Researcher: Which surface of the target does this nanobody cover?

Modeller: A mostly helical patch on a bacterial oxidoreductase of the short chain dehydrogenase/reductase family. One helix presents alanines and larger hydrophobic side chains, with charged residues around them. All structures and binding effects here are computed, not measured.

Researcher: These are the sequences, numbered sequentially along each chain rather than by an antibody scheme.

Target: MIEMKKDVMILTGAGQIGMAIARRMGYGMKIVVGDRRKENAEATADVMNKAGFDAVAVETDIASRAFVLATIVDAQKYGDVAMLVNSAGVSPSQAPIEAILKVDLYGTAVLLEEVGKVIRPGGTGITISS

Starting nanobody: EVQLVESGGGVVQPGGSLRLSCAASGFTLGDYFMYWYRQAAGIERELIASIEDDGTILYVDSVKGRFTISRDNSENTMYLQMNSLRAEDTGLYYCARIDFGADLPFPITAYWGQGTLVTVSS

In silico complex, binder last:
Amino acid sequence: MIEMKKDVMILTGAGQIGMAIARRMGYGMKIVVGDRRKENAEATADVMNKAGFDAVAVETDIASRAFVLATIVDAQKYGDVAMLVNSAGVSPSQAPIEAILKVDLYGTAVLLEEVGKVIRPGGTGITISS
Amino acid sequence: EVQLVESGGGVVQPGGSLRLSCAASGFTLGDYFMYWYRQAAGIERELIASIEDDGTILYVDSVKGRFTISRDNSENTMYLQMNSLRAEDTGLYYCARIDFGADLPFPITAYWGQGTLVTVSS
């Protein structure tokens, strides 16, 4: 029996809101969890897998176009990218303004641009502002 | 045609060093985003480092400070210098090119080498 590839959700950031959206909308999908720290992505994927989802972890940095492209390639091997949930960002209390702008504005723009090129017709992108 | 050939893998003791090479043909390596991946047995292939066409370099945390990516455009070759090797670095190492394909609808496309094996054991 061949079960074909699932629709894929890319989930960037391990935040509570991103995970809540993924739990609500990720049923039946392959979930590729991306985080700048691999252990955060792995922890998120583990929580989701224990809850009955189908998640894998990747280390990525949305401020790096090269790493964003790599994340998309990793996601595409599982199936068609149908959904993006982006909750990655830098808290204003933790970083200088320039670093926040680079991660929040530039990284989000790169992620939306590159995922937008590959998301299947009828797919959905959800970005969570911080 | 795009081809990537890795070499330089081998058996080394913990704490040792290896230098991997990725020889590119069919394209100018310095014009593209280039990558090193590795795959341990039973695990999905994982990204470890990238170098962009403008020379911007990024590493995953587990290799930062121990591995160095570089390239020699005159030899059309990318390198990975691996120092302070650990048992968990054992695996098959791939170089890759990832970019948009030339044909409509211009999909994001990965070109892989065949890999070179690195074994870190006492």

How do they fit together?

Modeller: The binder's CDR1 and CDR2 loops cover the target helix around A66 and F67, while CDR3 reaches along it to V73 and across to K117 and V118. From the binder's framework, E44 and E46 form salt bridges with target K77 and K38, respectively. Each variant is made from, and compared with, the best design so far, the working design.

Researcher: What does E52Y do in the binder's CDR2?

Modeller: Computed binding goes down. E52 lies against target A66 and hydrogen-bonds to its backbone. The variant has no reliable pose, so I can only infer that the longer, stiffer tyrosine cannot reproduce that bond.

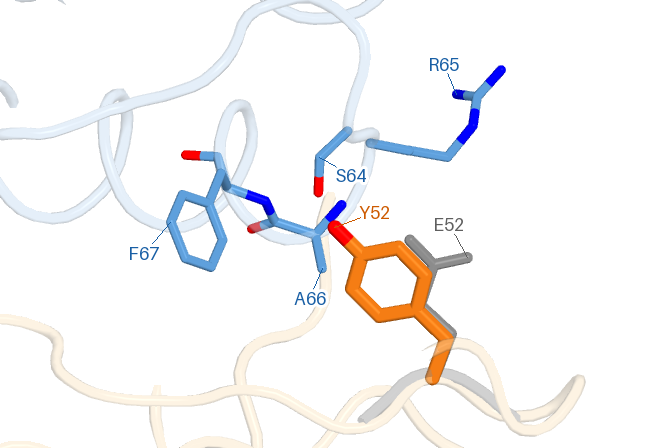
E52Y overlaid on the earlier pose near target S64 to F67, with the old side chain gray, the new one orange and target residues blue. These views use one predicted model apiece and draw its polar contacts as dashes; a bond that most other predictions lack is treated as absent in the text.

Researcher: What about F33L/S50D/F100W, one mutation in each CDR?

Modeller: It scores below the working design. Before the change, binder F33 covers target R65, A66 and L69, S50 meets target F67, and F100 rests on target E114 and K117. The new contacts are uncertain. Placing a charged aspartate beside a phenyl ring could be costly, but the three effects cannot be separated.

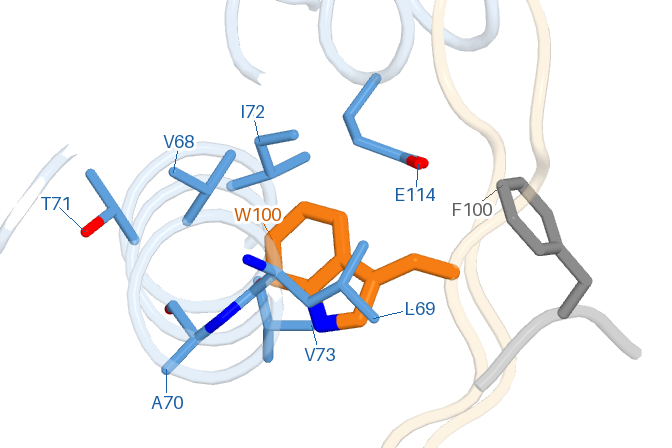
F100W overlaid on the earlier pose, with target V68 to V73 and E114.

Researcher: And Y35R, in CDR1?

Modeller: The calculation disfavors it. Y35 does two jobs, packing against target A66 and A70 and hydrogen-bonding to the backbone of A66. Arginine can donate hydrogen bonds too, but its charge probably suits these alanines poorly. There is no dependable structure to confirm that.

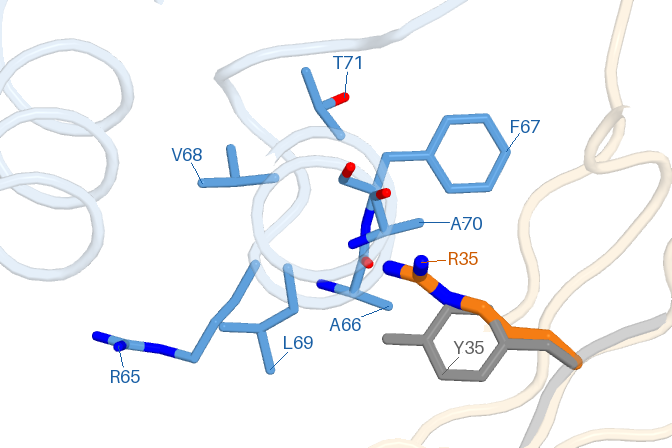
Y35R placed on the earlier pose beside target R65 to T71.

Researcher: How does a hydrophobic residue fare there, with Y35I?

Modeller: That variant is predicted to bind more weakly, and its placement is unresolved. Isoleucine is chemically compatible with alanines, but it is shorter than tyrosine and has no hydroxyl for the target backbone. Hydrophobicity alone seems insufficient here.

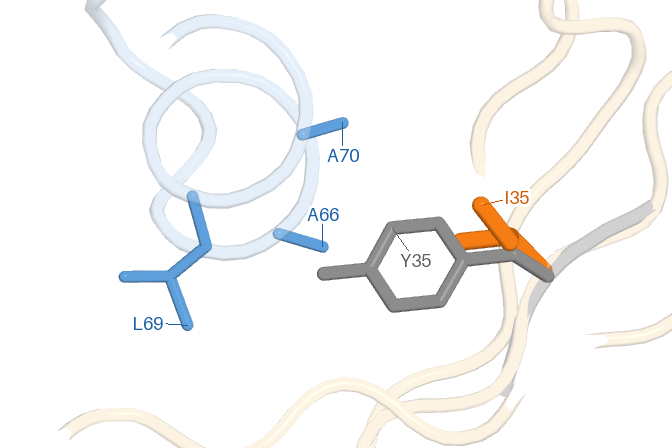
Y35I superimposed on the earlier pose, with target A66, L69 and A70.

Researcher: What happens with S50R in CDR2?

Modeller: The modelled interaction gets weaker. The small serine sits directly against target F67, and there may be no room for a long, charged arginine. With no trustworthy pose for the variant, crowding remains an inference.

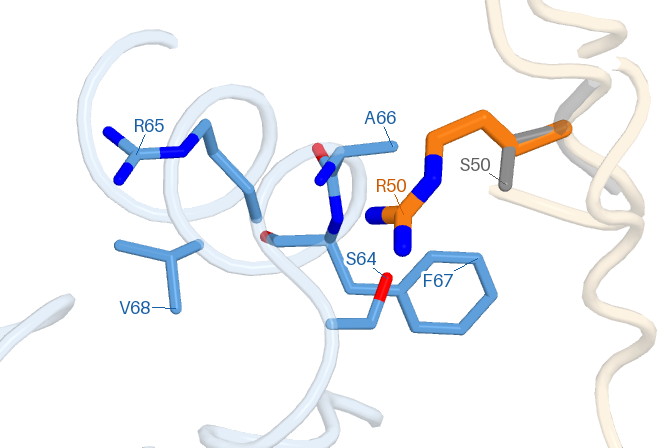
S50R overlaid on the earlier pose near target S64 to V68.

Researcher: What about I108W in CDR3?

Modeller: Computed binding goes up, and this becomes the working design. I108 touches target L69, I72 and V118, whereas W108 lies against V73 and Q76, farther along the central helix. The broad indole may cover that stretch well, although exchanging one set of contacts for another does not by itself explain the gain.

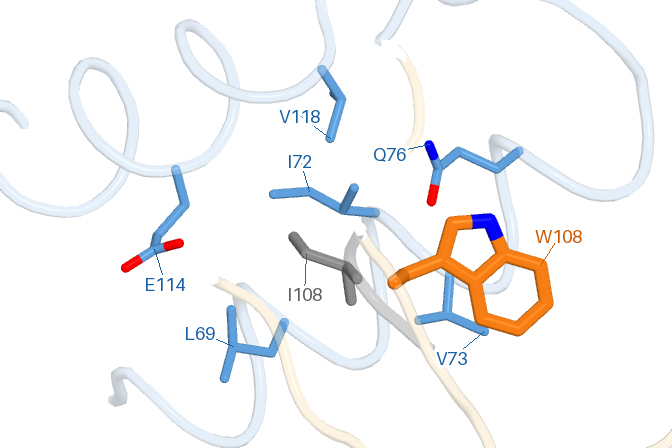
I108W among target L69, I72, V73, Q76 and V118.

Researcher: With that in place, what does Y35W do in CDR1?

Modeller: It scores below the working design, with no settled pose. Tryptophan keeps an aromatic face, but it is bulkier and its hydrogen-bond donor sits elsewhere. Together with arginine and isoleucine, it suggests that the site over target A66 and A70 prefers tyrosine's particular shape and hydroxyl.

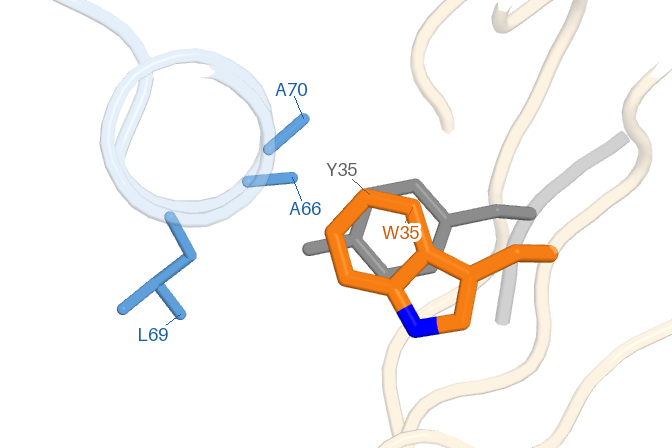
Y35W beside target A66, L69 and A70.

Researcher: How does F33M/L58Y/F106V do, across the three CDRs?

Modeller: Computed binding goes down sharply. In the working design, F33 lies over target R65, A66 and L69, L58 meets target D61 and F67, and F106 only grazes target Q76, D80 and V118. The variant removes two rings and adds one elsewhere. It cannot be placed with confidence, and no single mutation can take the blame.

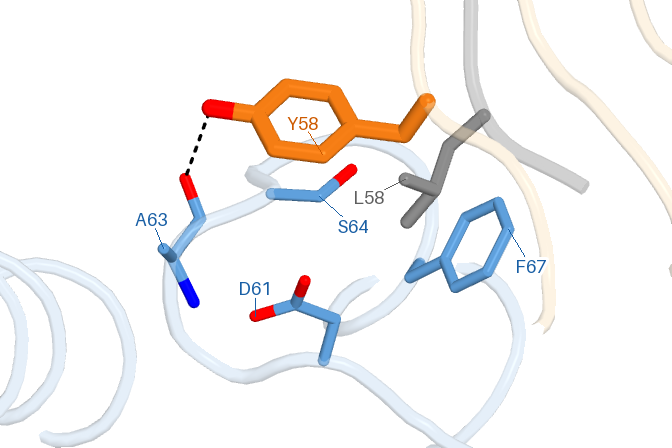
L58Y with target D61, A63, S64 and F67.

Researcher: And P105M, in CDR3?

Modeller: It is strongly disfavored by the calculation. P105 has no consistent contact with the target, and the variant has no reliable pose, so contacts do not explain this. Proline restricts the backbone, and it may hold CDR3 in a shape that positions its neighbors.

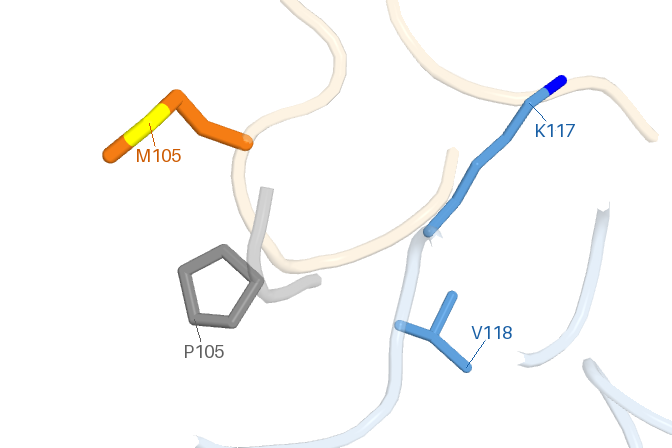
P105M overlaid on the earlier pose near target K117 and V118.

Researcher: What does L58F do in CDR2?

Modeller: The modelled interaction gets much weaker. L58 sits against target D61 and F67. Pairing a second ring with F67 might sound attractive, but no convincing arrangement emerges. A rigid, wide phenyl group may fit badly there, and it offers the aspartate no polar partner.

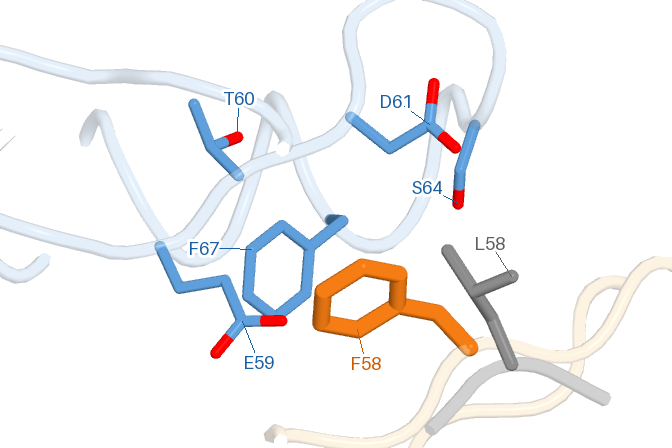
L58F near target E59, D61, S64 and F67.

Researcher: What about F106M in CDR3?

Modeller: It scores far below the working design. F106 only brushes target Q76, D80 and V118, which hardly accounts for so large a loss, and the methionine's position is uncertain. Perhaps a ring here supports the loop's shape in a way that a flexible chain cannot.

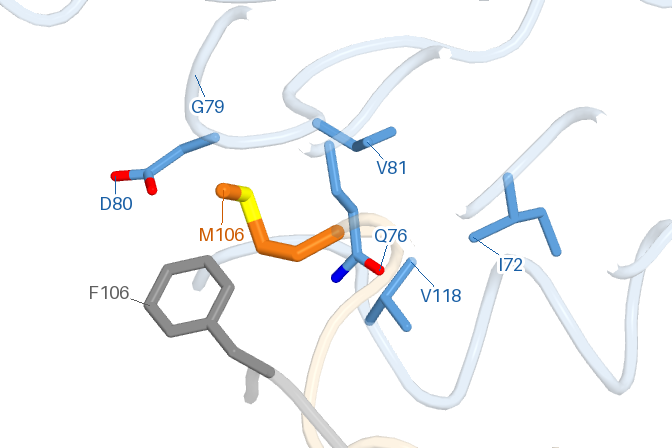
F106M placed on the earlier pose, with target residues including Q76, D80 and V118.

Researcher: And P107G, next to it?

Modeller: The variant is predicted to bind much more weakly and yields no clear pose. P107 rests on target V118. Glycine removes the ring that makes this contact and also frees the backbone, so lost packing and a floppier CDR3 are both plausible causes.

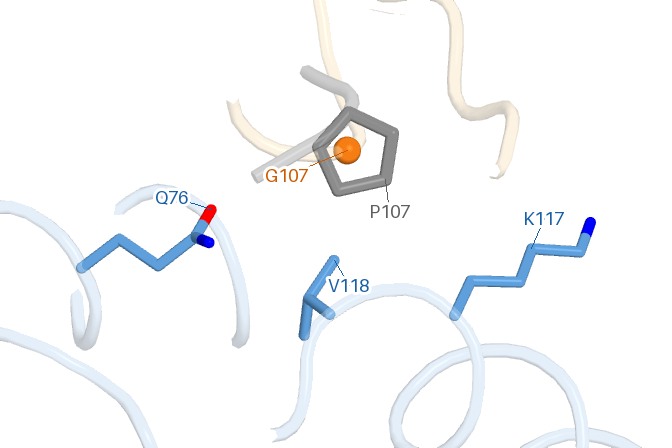
P107G beside target Q76, K117 and V118.

Researcher: Back in CDR2, what does L58K do?

Modeller: It is predicted to bind more tightly, so K58 joins W108 in the working design. Lysine keeps leucine's packing against target D61 and F67 and adds a salt bridge to that aspartate. This probably explains the gain: its flexible hydrocarbon stem suits the ring, while its positive tip meets the acid, which neither leucine nor phenylalanine can pair with.

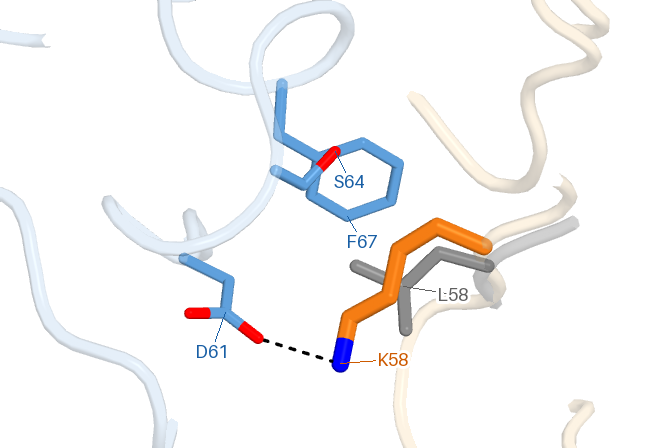
L58K with target D61, S64 and F67.

Researcher: How about F33Y in CDR1?

Modeller: Computed binding is essentially unchanged, and the working design keeps F33. Both rings cover target R65, A66 and L69. The added hydroxyl finds no hydrogen bond with the target, so the shared ring appears to do the work.

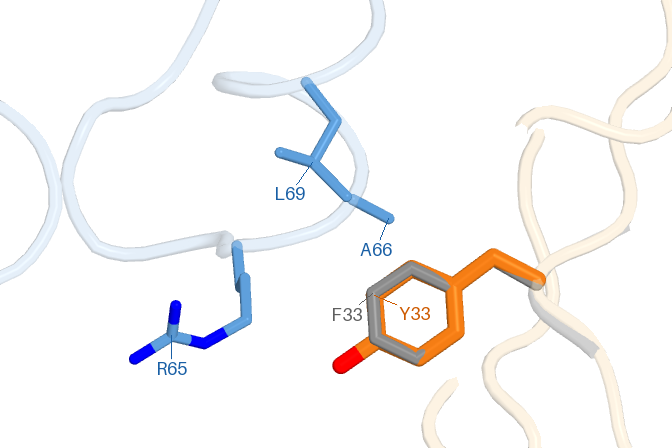
F33Y against target R65, A66 and L69.

Researcher: What happens with F100V/F106Y/W108L, all in CDR3?

Modeller: It scores far above the working design, and all three mutations are carried forward. In the K58 design, W108 has only slight contact with target V73 and Q76. L108 instead nestles among target L69, I72, V73 and V118, and its backbone hydrogen-bonds to Q76. Binder residue 106 trades packing against target D80 for a backbone-to-backbone hydrogen bond with K117, while residue 100 just skims K117 both before and after.

Researcher: Does the leucine deserve the credit?

Modeller: No variant isolates it. Leucine may fit that hydrophobic patch well, but both new hydrogen bonds use the binder's backbone, which suggests that the loop as a whole sits differently. The bond from Y106 does not involve its new hydroxyl.

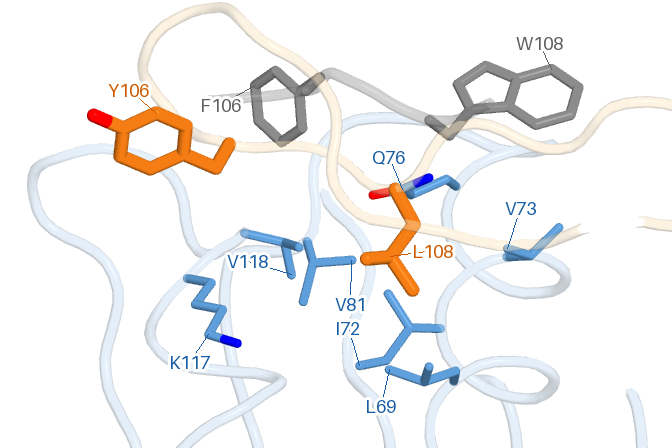
W108L and F106Y among target L69, I72, V73, Q76, K117 and V118.

Researcher: What about Y35K/K58Q/Y59V, in CDR1 and CDR2?

Modeller: Computed binding falls steeply, and the pose is undetermined. The variant gives up the tyrosine that bonds to target A66 and the charge that pairs with target D61. Binder Y59 has only a glancing contact with target F67. The first two losses look costly given the earlier variants, but their shares are unknown.

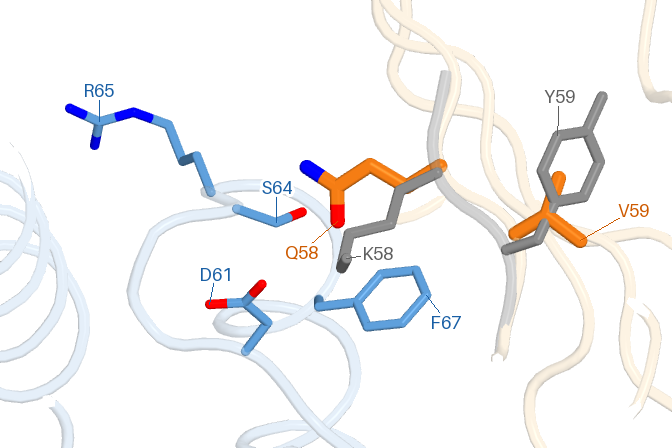
K58Q and Y59V overlaid on the earlier pose, with target D61, S64, R65 and F67.

Researcher: And A110E, in CDR3?

Modeller: The modelled interaction gets weaker. Glutamate packs against target V73, which alanine scarcely reaches, and binder V100 gains packing on target K117. However, binder Y35 and I98 both lose contact with target A70, and the salt bridge from binder E44 to target K77 disappears. The larger, charged side chain may shift the binder, costing more elsewhere than it gains locally.

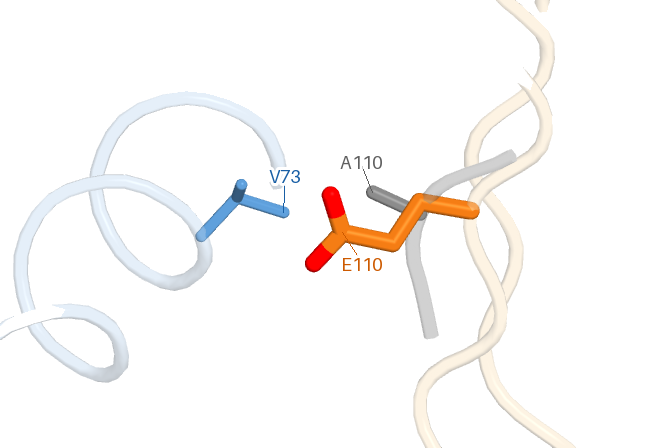
A110E beside target V73.

Researcher: How does F33D/Y35S/P105M fare, in CDR1 and CDR3?

Modeller: The calculation disfavors it heavily and gives no credible pose. Both CDR1 rings, which cover target R65, A66, L69 and A70, give way to small polar side chains. P105, which now lightly touches target K117, V118 and I119, goes too. P105M alone is strongly disfavored in an earlier working design, so the loss need not come only from the rings.

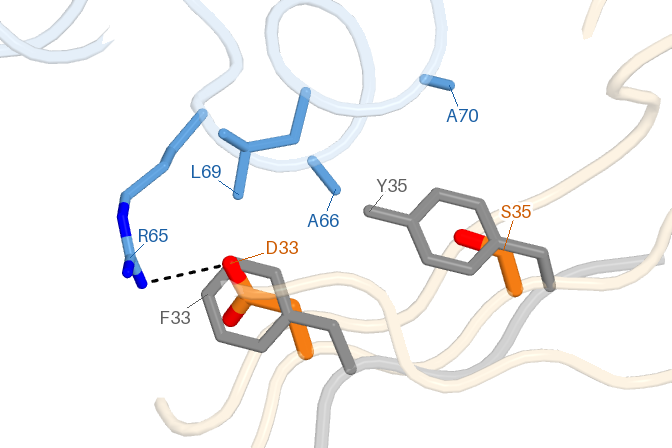
F33D and Y35S overlaid on the earlier pose, with target R65, A66, L69 and A70.

Researcher: Which design comes out best overall?

Modeller: The one carrying L58K/F100V/F106Y/I108L relative to the start. It is predicted to bind far more tightly than the starting nanobody, with moderate confidence in the modelled interface.

Its sequence is: EVQLVESGGGVVQPGGSLRLSCAASGFTLGDYFMYWYRQAAGIERELIASIEDDGTIKYVDSVKGRFTISRDNSENTMYLQMNSLRAEDTGLYYCARIDVGADLPYPLTAYWGQGTLVTVSS

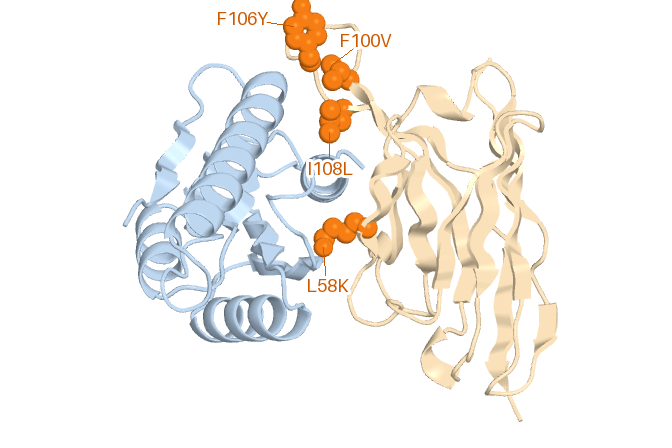
The whole final complex, with the target pale blue, the binder pale orange and side chains that differ from the start as orange spheres.

Researcher: So what does this target want from a binder?

Modeller: The predictions favor close packing along its central helix, secured by hydrogen bonds to its backbone. On the binder, that means phenylalanine or tyrosine at 33, Y35 and E52 bonding to target A66, and a small serine at 50 against target F67. Around the edge they favor complementary charges, with binder K58, E44 and E46 facing target D61, K77 and K38.

In CDR3, the favored combination is V100, Y106 and L108, with the leucine on the target's hydrophobic patch at L69, I72, V73 and V118, and binder I98 alongside on target A70 and V73. The predictions argue against replacing binder Y35 or introducing tyrosine at 52, arginine at 50, phenylalanine at 58 or glutamate at 110. They also favor keeping P105, P107 and a ring at 106, even where direct contact is light, possibly because these residues shape the loop.